# A minibinder against an exposed helix and its neighbouring loops on PTS subunit IIB

Covering exposed hydrophobic side chains is difficult when charged groups lie beside them, because a binder must displace water from the former without stranding the latter. This site on subunit IIB of a Bacillota PTS sugar transporter posed that problem, with a nonpolar helical face set among acidic and basic residues. All structures and binding effects here were computed, and are presumably reasonable estimates rather than measurements.

Target sequence: MEIGLIRVDSRLIHGQVITKWLNYSKANVIVVVDDELSKDSFMSEIYTASAPNGIVVEILSIDDFMKNTVTHKYSNKRLLILLKNIETVYELYLRQFKMKHIQLGGLPSGVGKKAIYKAIYLNEEEINKLRDIANSGVYIDMQVIPEDTKSDLMKMIK

Starting design, an 86-residue minibinder: SSDLEEILKGIGALINGDDESGLSEEELYEKAAKHAKKLFKKIKKKFPEMSEEELKERFKNAIIEIGKDEGLDEEALKKVVERIFR

Structure prediction before any mutation:
Amino acid sequence: MEIGLIRVDSRLIHGQVITKWLNYSKANVIVVVDDELSKDSFMSEIYTASAPNGIVVEILSIDDFMKNTVTHKYSNKRLLILLKNIETVYELYLRQFKMKHIQLGGLPSGVGKKAIYKAIYLNEEEINKLRDIANSGVYIDMQVIPEDTKSDLMKMIK
Amino acid sequence: SSDLEEILKGIGALINGDDESGLSEEELYEKAAKHAKKLFKKIKKKFPEMSEEELKERFKNAIIEIGKDEGLDEEALKKVVERIFR
């Protein structure tokens, strides 16, 4: 199994930018990891209908994703892993999923959230979770589109 | 761009007023409705045993939930989506 990119983006696969990231990462499979979405076949179909033509898309619970990583399902695949929020990537971290790099994409504003970089908003709880992940040796950057200058999360939040 | 993305762009422009297209409010609704009809046809094929009334209601609710995940106001979403699907 090769990981082309792990991206956290509230738009998941329906944004224009995901085709650019698919091409940039050279992934041949998109895996969306989301417990609620995986249980809702109607909602999953709406997201799947938004996927680029000819790309295999899987929408999985956290449990099913973790199971697939140990059963060699992806042994000849290069994955674009999409997560809707920080809570999900933190759960993967707690389950000891090995990650070298996490990219933050668009994450919306909300109560208690501050603008960190461009269209990327985080609250203090999310920042603390990301700090824990980064302190374990994971590189976390922020980039909405490939044309953007990368920004290192830890340099922005110290 | 996907039909879903065009629907959400239109909804965002109608709610936040940050439209860069130069379209009138009525044109934004018409464009969003066109993309909604296209996406609805794709979804309908995947759920042939569900009534069209139930499909339409679930489709509207799905668009509202996705817009909420992108940070749009729920009450504004409900109003805009209802008009798109009238």

In the starting model, binder helices 2 and 3 surrounded target F42, M43 and I46, while helix 1 lay against target H14 and Q16. Each mutant was compared with the parent, meaning the best design at that point. Target residues are identified as such below, and all others belong to the binder.

## Helices 1 and 3 of the binder

I66K was expected to weaken binding. In helix 3, I66 had rested against target H14, M43 and Y47. Lysine still touched target Y47 and formed hydrogen bonds to it and to the target R11 backbone, but it left target H14 and M43, and L8 also lost target H14. The new bonds probably did not repay the cost of placing a charge in a largely nonpolar space. The parent was retained.

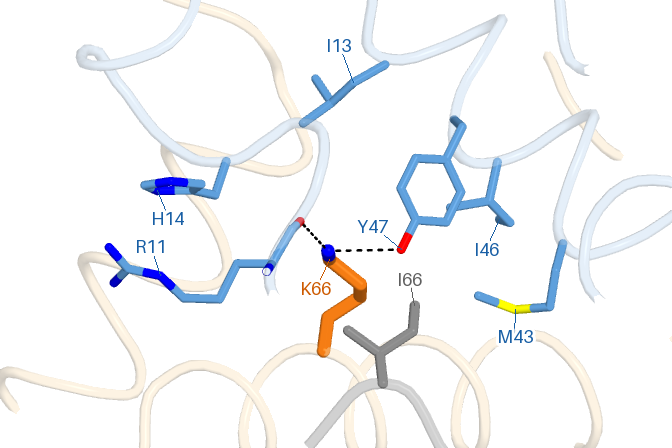
I66K, with the old side chain in gray, the new one in orange, and target residues including R11, H14, M43 and Y47 in blue. Only one of the repeated predictions is pictured each time, with dashes for its possible hydrogen bonds; the text goes by what most predictions agree on, which may be fewer bonds.

The L4N/L39Q/I66T mutant was predicted to bind less tightly than the parent and was set aside. In helix 1, L4 had spanned target H14, I46 and S50, whereas asparagine kept only the serine, to which it hydrogen-bonded. T66 gave up the isoleucine's contacts and merely grazed target I46, and position 39 in helix 2 remained marginal. Lost hydrophobic cover was a plausible cause, although the swaps were not separated.

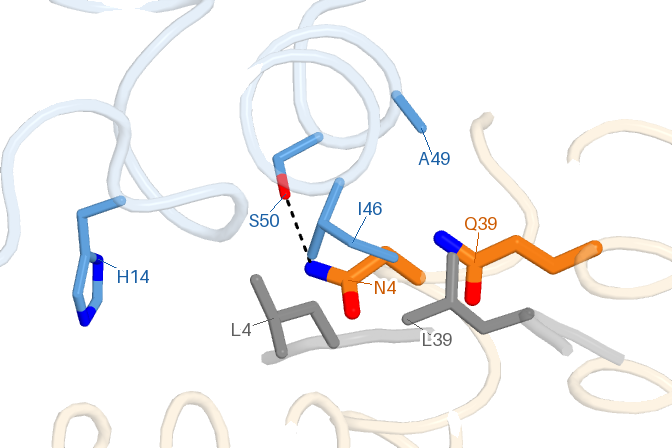
L4N and L39Q beside target H14, I46, A49 and S50.

The computed effect of S1R/L8I/R58I was to weaken binding greatly, so the parent stood. In helix 3, R58 had both lain against target F42 and formed a salt bridge with target D40, and isoleucine could supply only the packing. The β-branched I8 lost the leucine's contact with target H14, while position 1 had no lasting partner before or after. Either loss could have contributed.

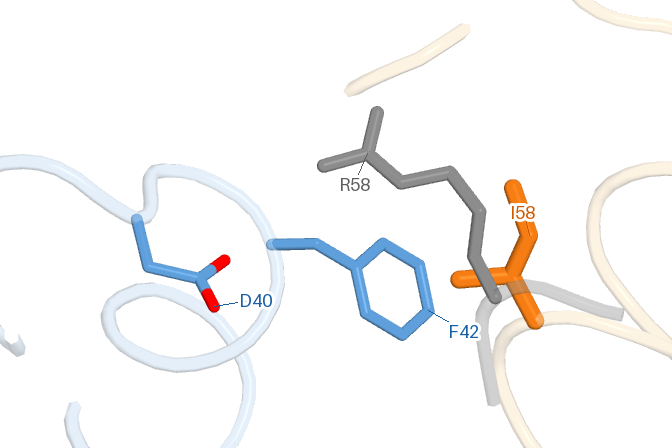
R58I with target D40 and F42.

E5D was expected to improve binding, and this mutant became the parent. The helix 1 glutamate had touched target Q16 and hydrogen-bonded to its backbone. Aspartate, shorter by a methylene, settled against target H14 instead, while I66 lost its contact with that histidine. The shorter acid may have fitted this loop more easily, but the contacts alone did not explain the gain.

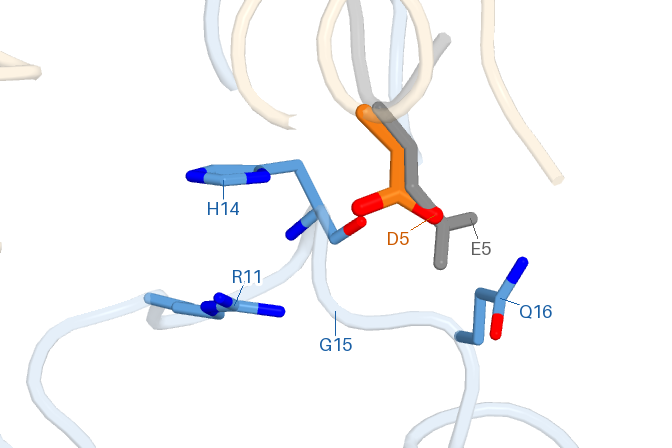
E5D near target R11, H14, G15 and Q16.

The modelled complex with the D5Y/I66S/E70F mutant was much less tight than with the parent, and none of the swaps was kept. Y5 lay on target G15 and Q16 in place of target H14, and the small S66 no longer covered target M43 and Y47. In helix 3, F70 stayed against target R11 and H14 but could not reproduce the glutamate's salt bridge or hydrogen bond. The added rings apparently could not offset the combined losses.

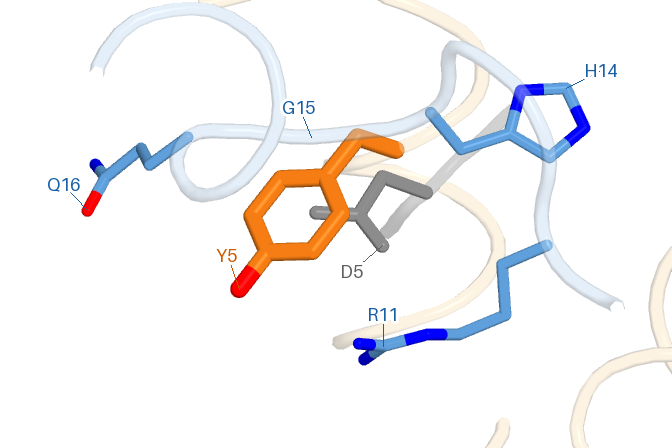
D5Y near target R11, H14, G15 and Q16.

The predicted effect of D5E/E65R/A76Q was weaker binding, which left the parent in place. E5 exchanged target H14 for contact with target G15 and a hydrogen bond to target T19. In helix 3, E65 had only brushed target M43, whereas arginine paired with target D40. Position 76 in helix 4 stayed out of contact. Meanwhile, L55 lost target F42 and E70 lost its salt bridge with target R11, which may have outweighed the new polar bonds.

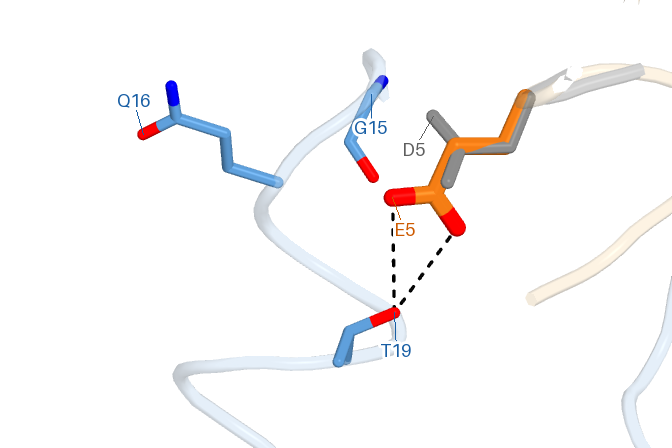
D5E with target G15, Q16 and T19, the old binder superposed on the new pose.

## Around the target helix bearing F42 and I46

L8I/K46H/A62L was expected to weaken binding sharply and was not carried forward. I8 again failed to hold target H14, while H46 in helix 2 kept contact with target E45 and added a hydrogen bond. In helix 3, A62 had fitted against target F42 and M43, whereas leucine met target M43 and I46. Its bulk may have displaced its neighbours, since L4 lost target H14 and I46, and I66 lost target M43.

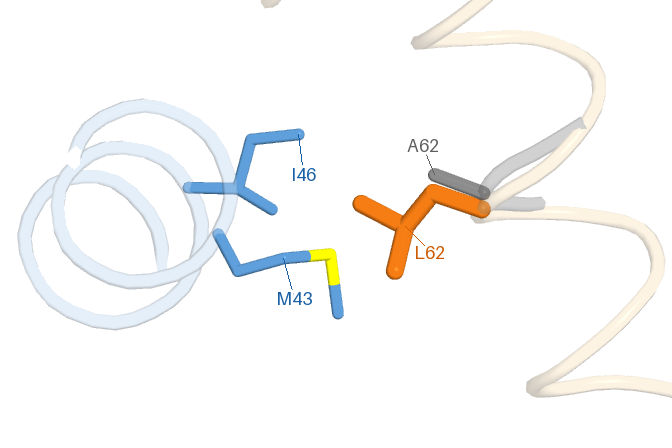
A62L with target M43 and I46, the old binder superposed on the new pose.

The I43L/E65Y/G71S mutant was predicted to hold the target less tightly than the parent, which was retained. In helix 2, L43 touched target F42, E45 and I46 just as isoleucine had. Y65 made fuller contact with target M43, and loop position 71 still only skimmed target P108. The cost may have been indirect, because L4 lost target H14 and E70 lost its salt bridge with target R11.

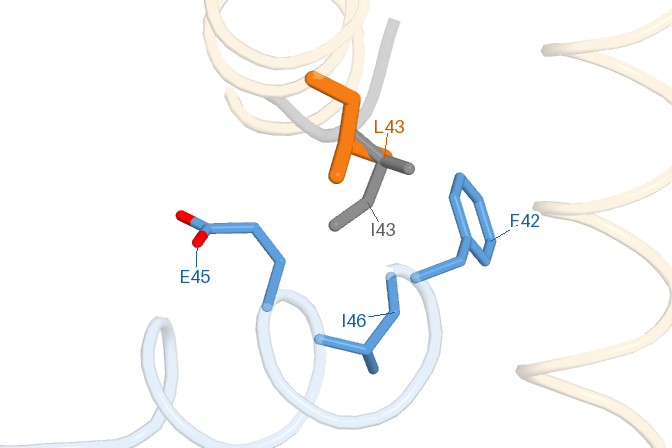
I43L against target F42, E45 and I46.

The computed effect of E6P/I43M/F47D was a large loss of binding, and the mutant was dropped. M43 preserved the isoleucine's partners, but loop residue F47 had covered target F42 and E45, and aspartate offered only a hydrogen bond to target S41. P6 lost a faint contact with target Q16. The binder shifted, its amino terminus bonding to the backbone of target A49 and N53 as L4 left target H14 and I46. Both the missing ring and a proline in helix 1 were plausible causes.

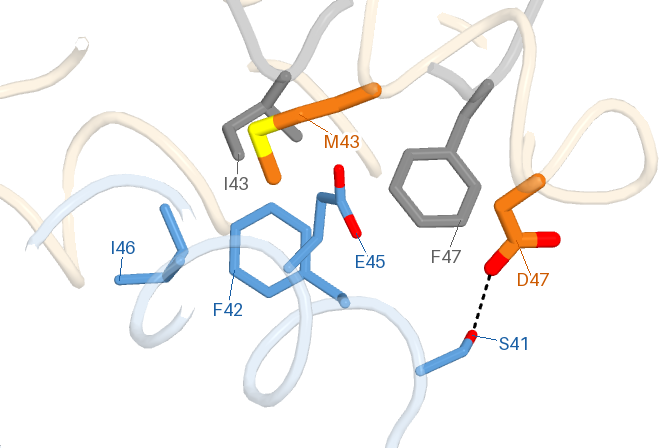
I43M and F47D beside target S41, F42, E45 and I46.

D5E/I43Q/E65R was expected to improve binding, and all three swaps passed into the new parent. Q43 gave up target E45 but kept target F42 and I46, adding a hydrogen bond to the phenylalanine's backbone. R65 lay along target M43 and paired with target E36. E5 moved from target H14 to target G15 and the target Q16 backbone, and loop residue M50 joined the cover over target F42.

The earlier D5E/E65R/A76Q mutant of the same parent had lost ground, which suggested that Q43 mattered in this combination, although it was not tested alone. Glutamine can pack with its methylenes while its amide forms a hydrogen bond.

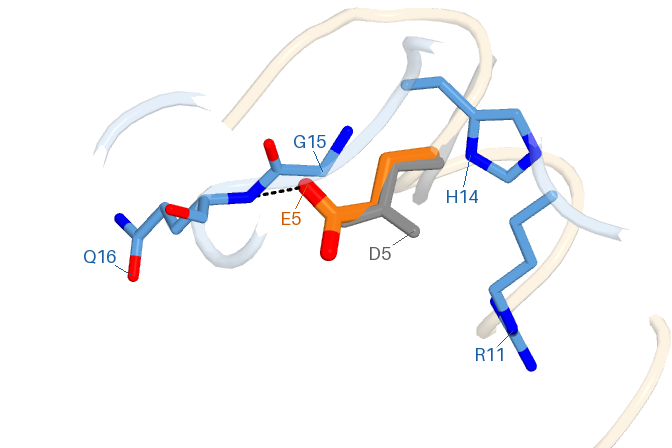
D5E near target R11, H14, G15 and Q16.

## The polar rim and the target H14 loop

The modelled complex with the S2T/R58K/E70V mutant was less tight than with the parent, so the swaps were discarded. T2 touched target S50 as serine had. K58 remained on target F42 but, despite its positive charge, did not pair with target D40. V70 kept contact with target R11 while losing the salt bridge to it and the hydrogen bond to target H14. This mutant alone could not distinguish between those losses.

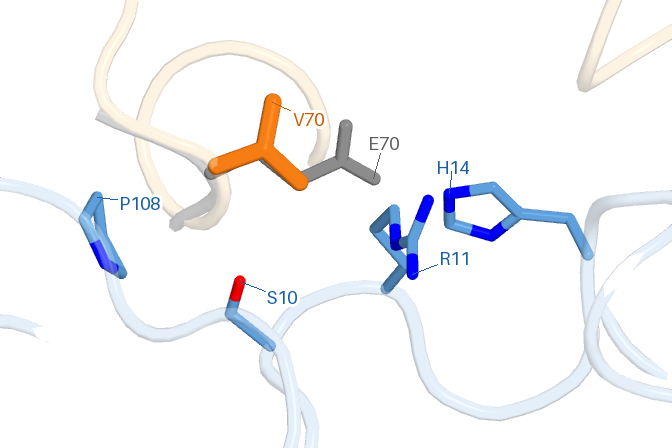
E70V among target S10, R11, H14 and P108.

The predicted effect of L8Q/G12D/L55V was to weaken binding severely, and the parent was kept. Q8 left target H14 and scarcely reached target G15, while position 12 in helix 1 made no stable contact in either form. In helix 3, V55 still touched target F42. However, L4 and F59 both lost target I46, and L4 also lost target H14, suggesting that the swaps had loosened the wider hydrophobic surface.

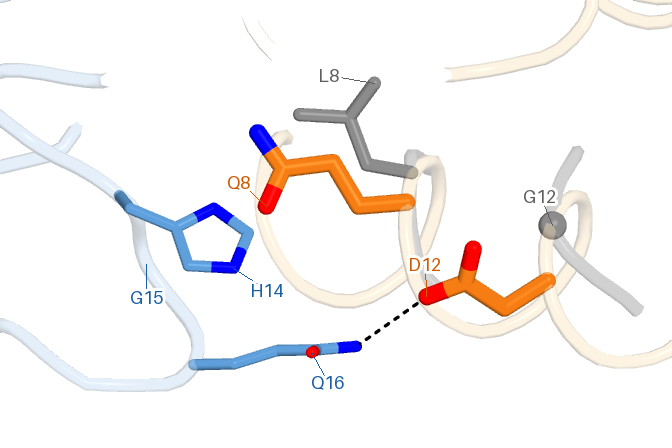
L8Q and G12D with target H14, G15 and Q16, the old binder superposed on the new pose.

R65L was expected to weaken binding, so arginine stayed. Leucine could not form the salt bridge with target E36 and made only glancing contact with target M43. No other contact changed, which suggested that this position benefited from a side chain long enough to cross the methionine and bring a positive charge to the acid.

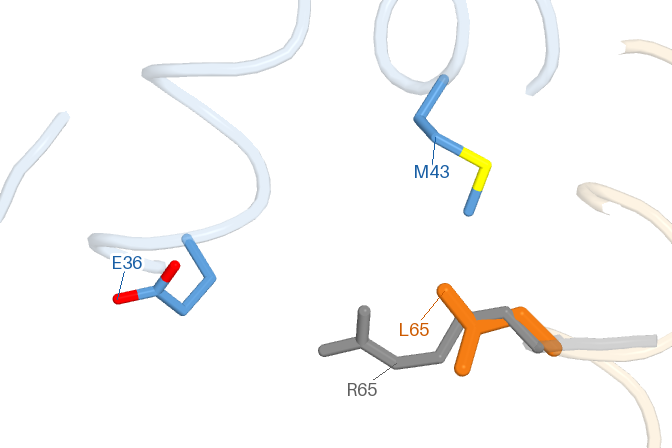
R65L with target E36 and M43.

The E70V mutant was predicted to bind about as tightly as the parent and did not replace it. Valine again rested on target R11 without the salt bridge or the hydrogen bond to target H14. Those bonds apparently gave little net benefit, perhaps because water competed well for the same groups.

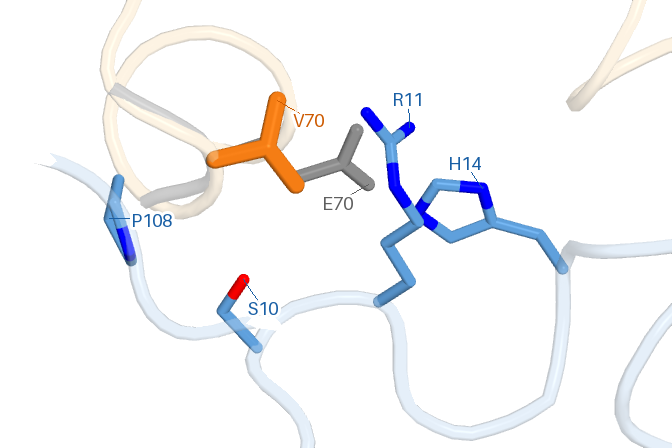
The single swap E70V among target S10, R11, H14 and P108.

In the computation, S2T left binding essentially as it was, and the parent kept serine. Either side chain touched target S50 from the amino-terminal loop, and the extra methyl found no new partner. With S2T and E70V each about neutral, R58K became the likeliest cause of their triple mutant's decline, though a combined effect remained possible.

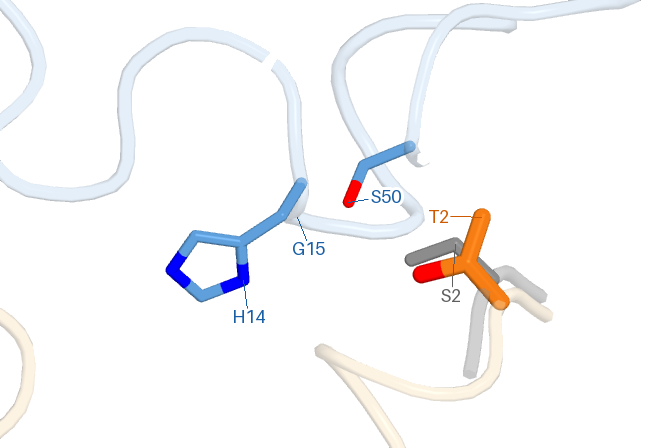
S2T with target H14, G15 and S50.

## Helices 2 and 3 of the binder

L39W/L55I/R58V was expected to weaken binding greatly and was not adopted. In the parent, L39 lay at the fringe of target I46 and A49, L55 and R58 covered target F42, and R58 paired with target D40. The mutant could not be placed reliably on the target, so its contacts offered no explanation. Valine necessarily removed the charge, and tryptophan may have been too bulky.

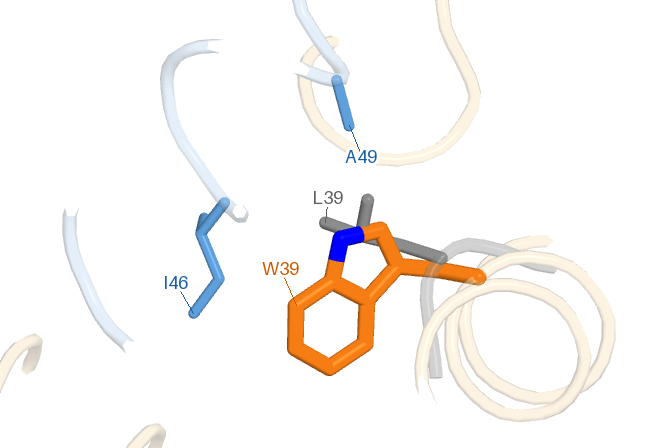
L39W near target I46 and A49, the mutant superposed on the parent's pose.

The modelled complex with the S2T/Q43I/K78E mutant was far less tight than with the parent, which was retained. I43 regained target E45 but lost the hydrogen bond to the target F42 backbone. T2 added contact with target P52, and position 78 in helix 4 had no steady partner either way. L4 and L8 both left target H14, and M50 left target F42. The result was consistent with a useful role for Q43, but an indirect effect of the charge reversal at 78 could not be excluded.

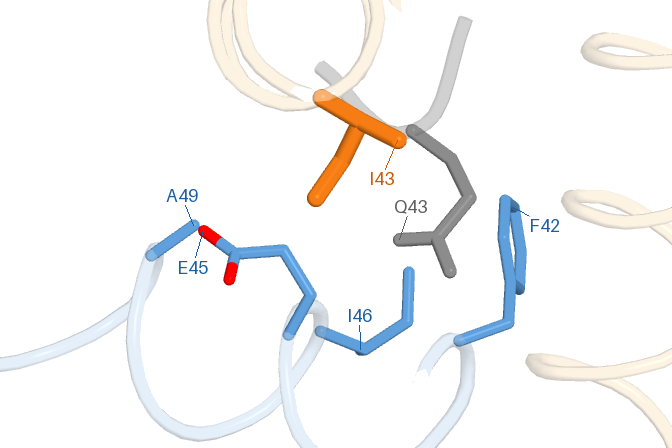
Q43I against target F42, E45, I46 and A49.

## The whole interface

The best design overall came from the D5E/I43Q/E65R mutant: SSDLEEILKGIGALINGDDESGLSEEELYEKAAKHAKKLFKKQKKKFPEMSEEELKERFKNAIIRIGKDEGLDEEALKKVVERIFR

Because position 5 had returned to glutamate, it differed from the start only by I43Q and E65R. It was predicted to bind better than the starting design, and its interface was modelled with confidence.

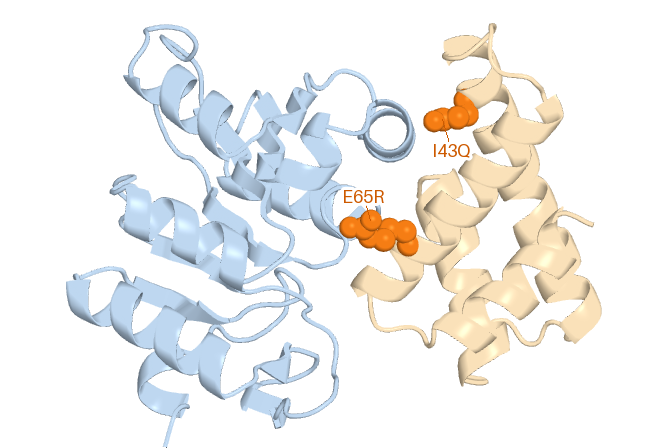
The final complex, with the target in pale blue, the binder in pale orange, and side chains that differ from the start as orange spheres.

The predictions favored continuous hydrophobic cover, with F47, M50, L55 and F59 around target F42, I66 on target M43 and Y47, and leucines at 4 and 8 against target H14. Around this patch they favored long side chains that both packed and made a polar bond: glutamine at 43 for the target F42 backbone, and arginines at 58 and 65 for target D40 and E36. Single swaps supported the choices at 65 and 66, while the others rested on combined swaps or contacts alone.

Position 2 tolerated threonine and position 70 tolerated valine. Position 5 accommodated either acid, with aspartate preferred in the only direct comparison. The clearest swaps to avoid were lysine at 66 and leucine at 65. With less certain attribution, the predictions also disfavored small polar residues at 4 or 66, replacement of L8 or R58, a bulky residue at 62, and an acid in place of the ring at 47.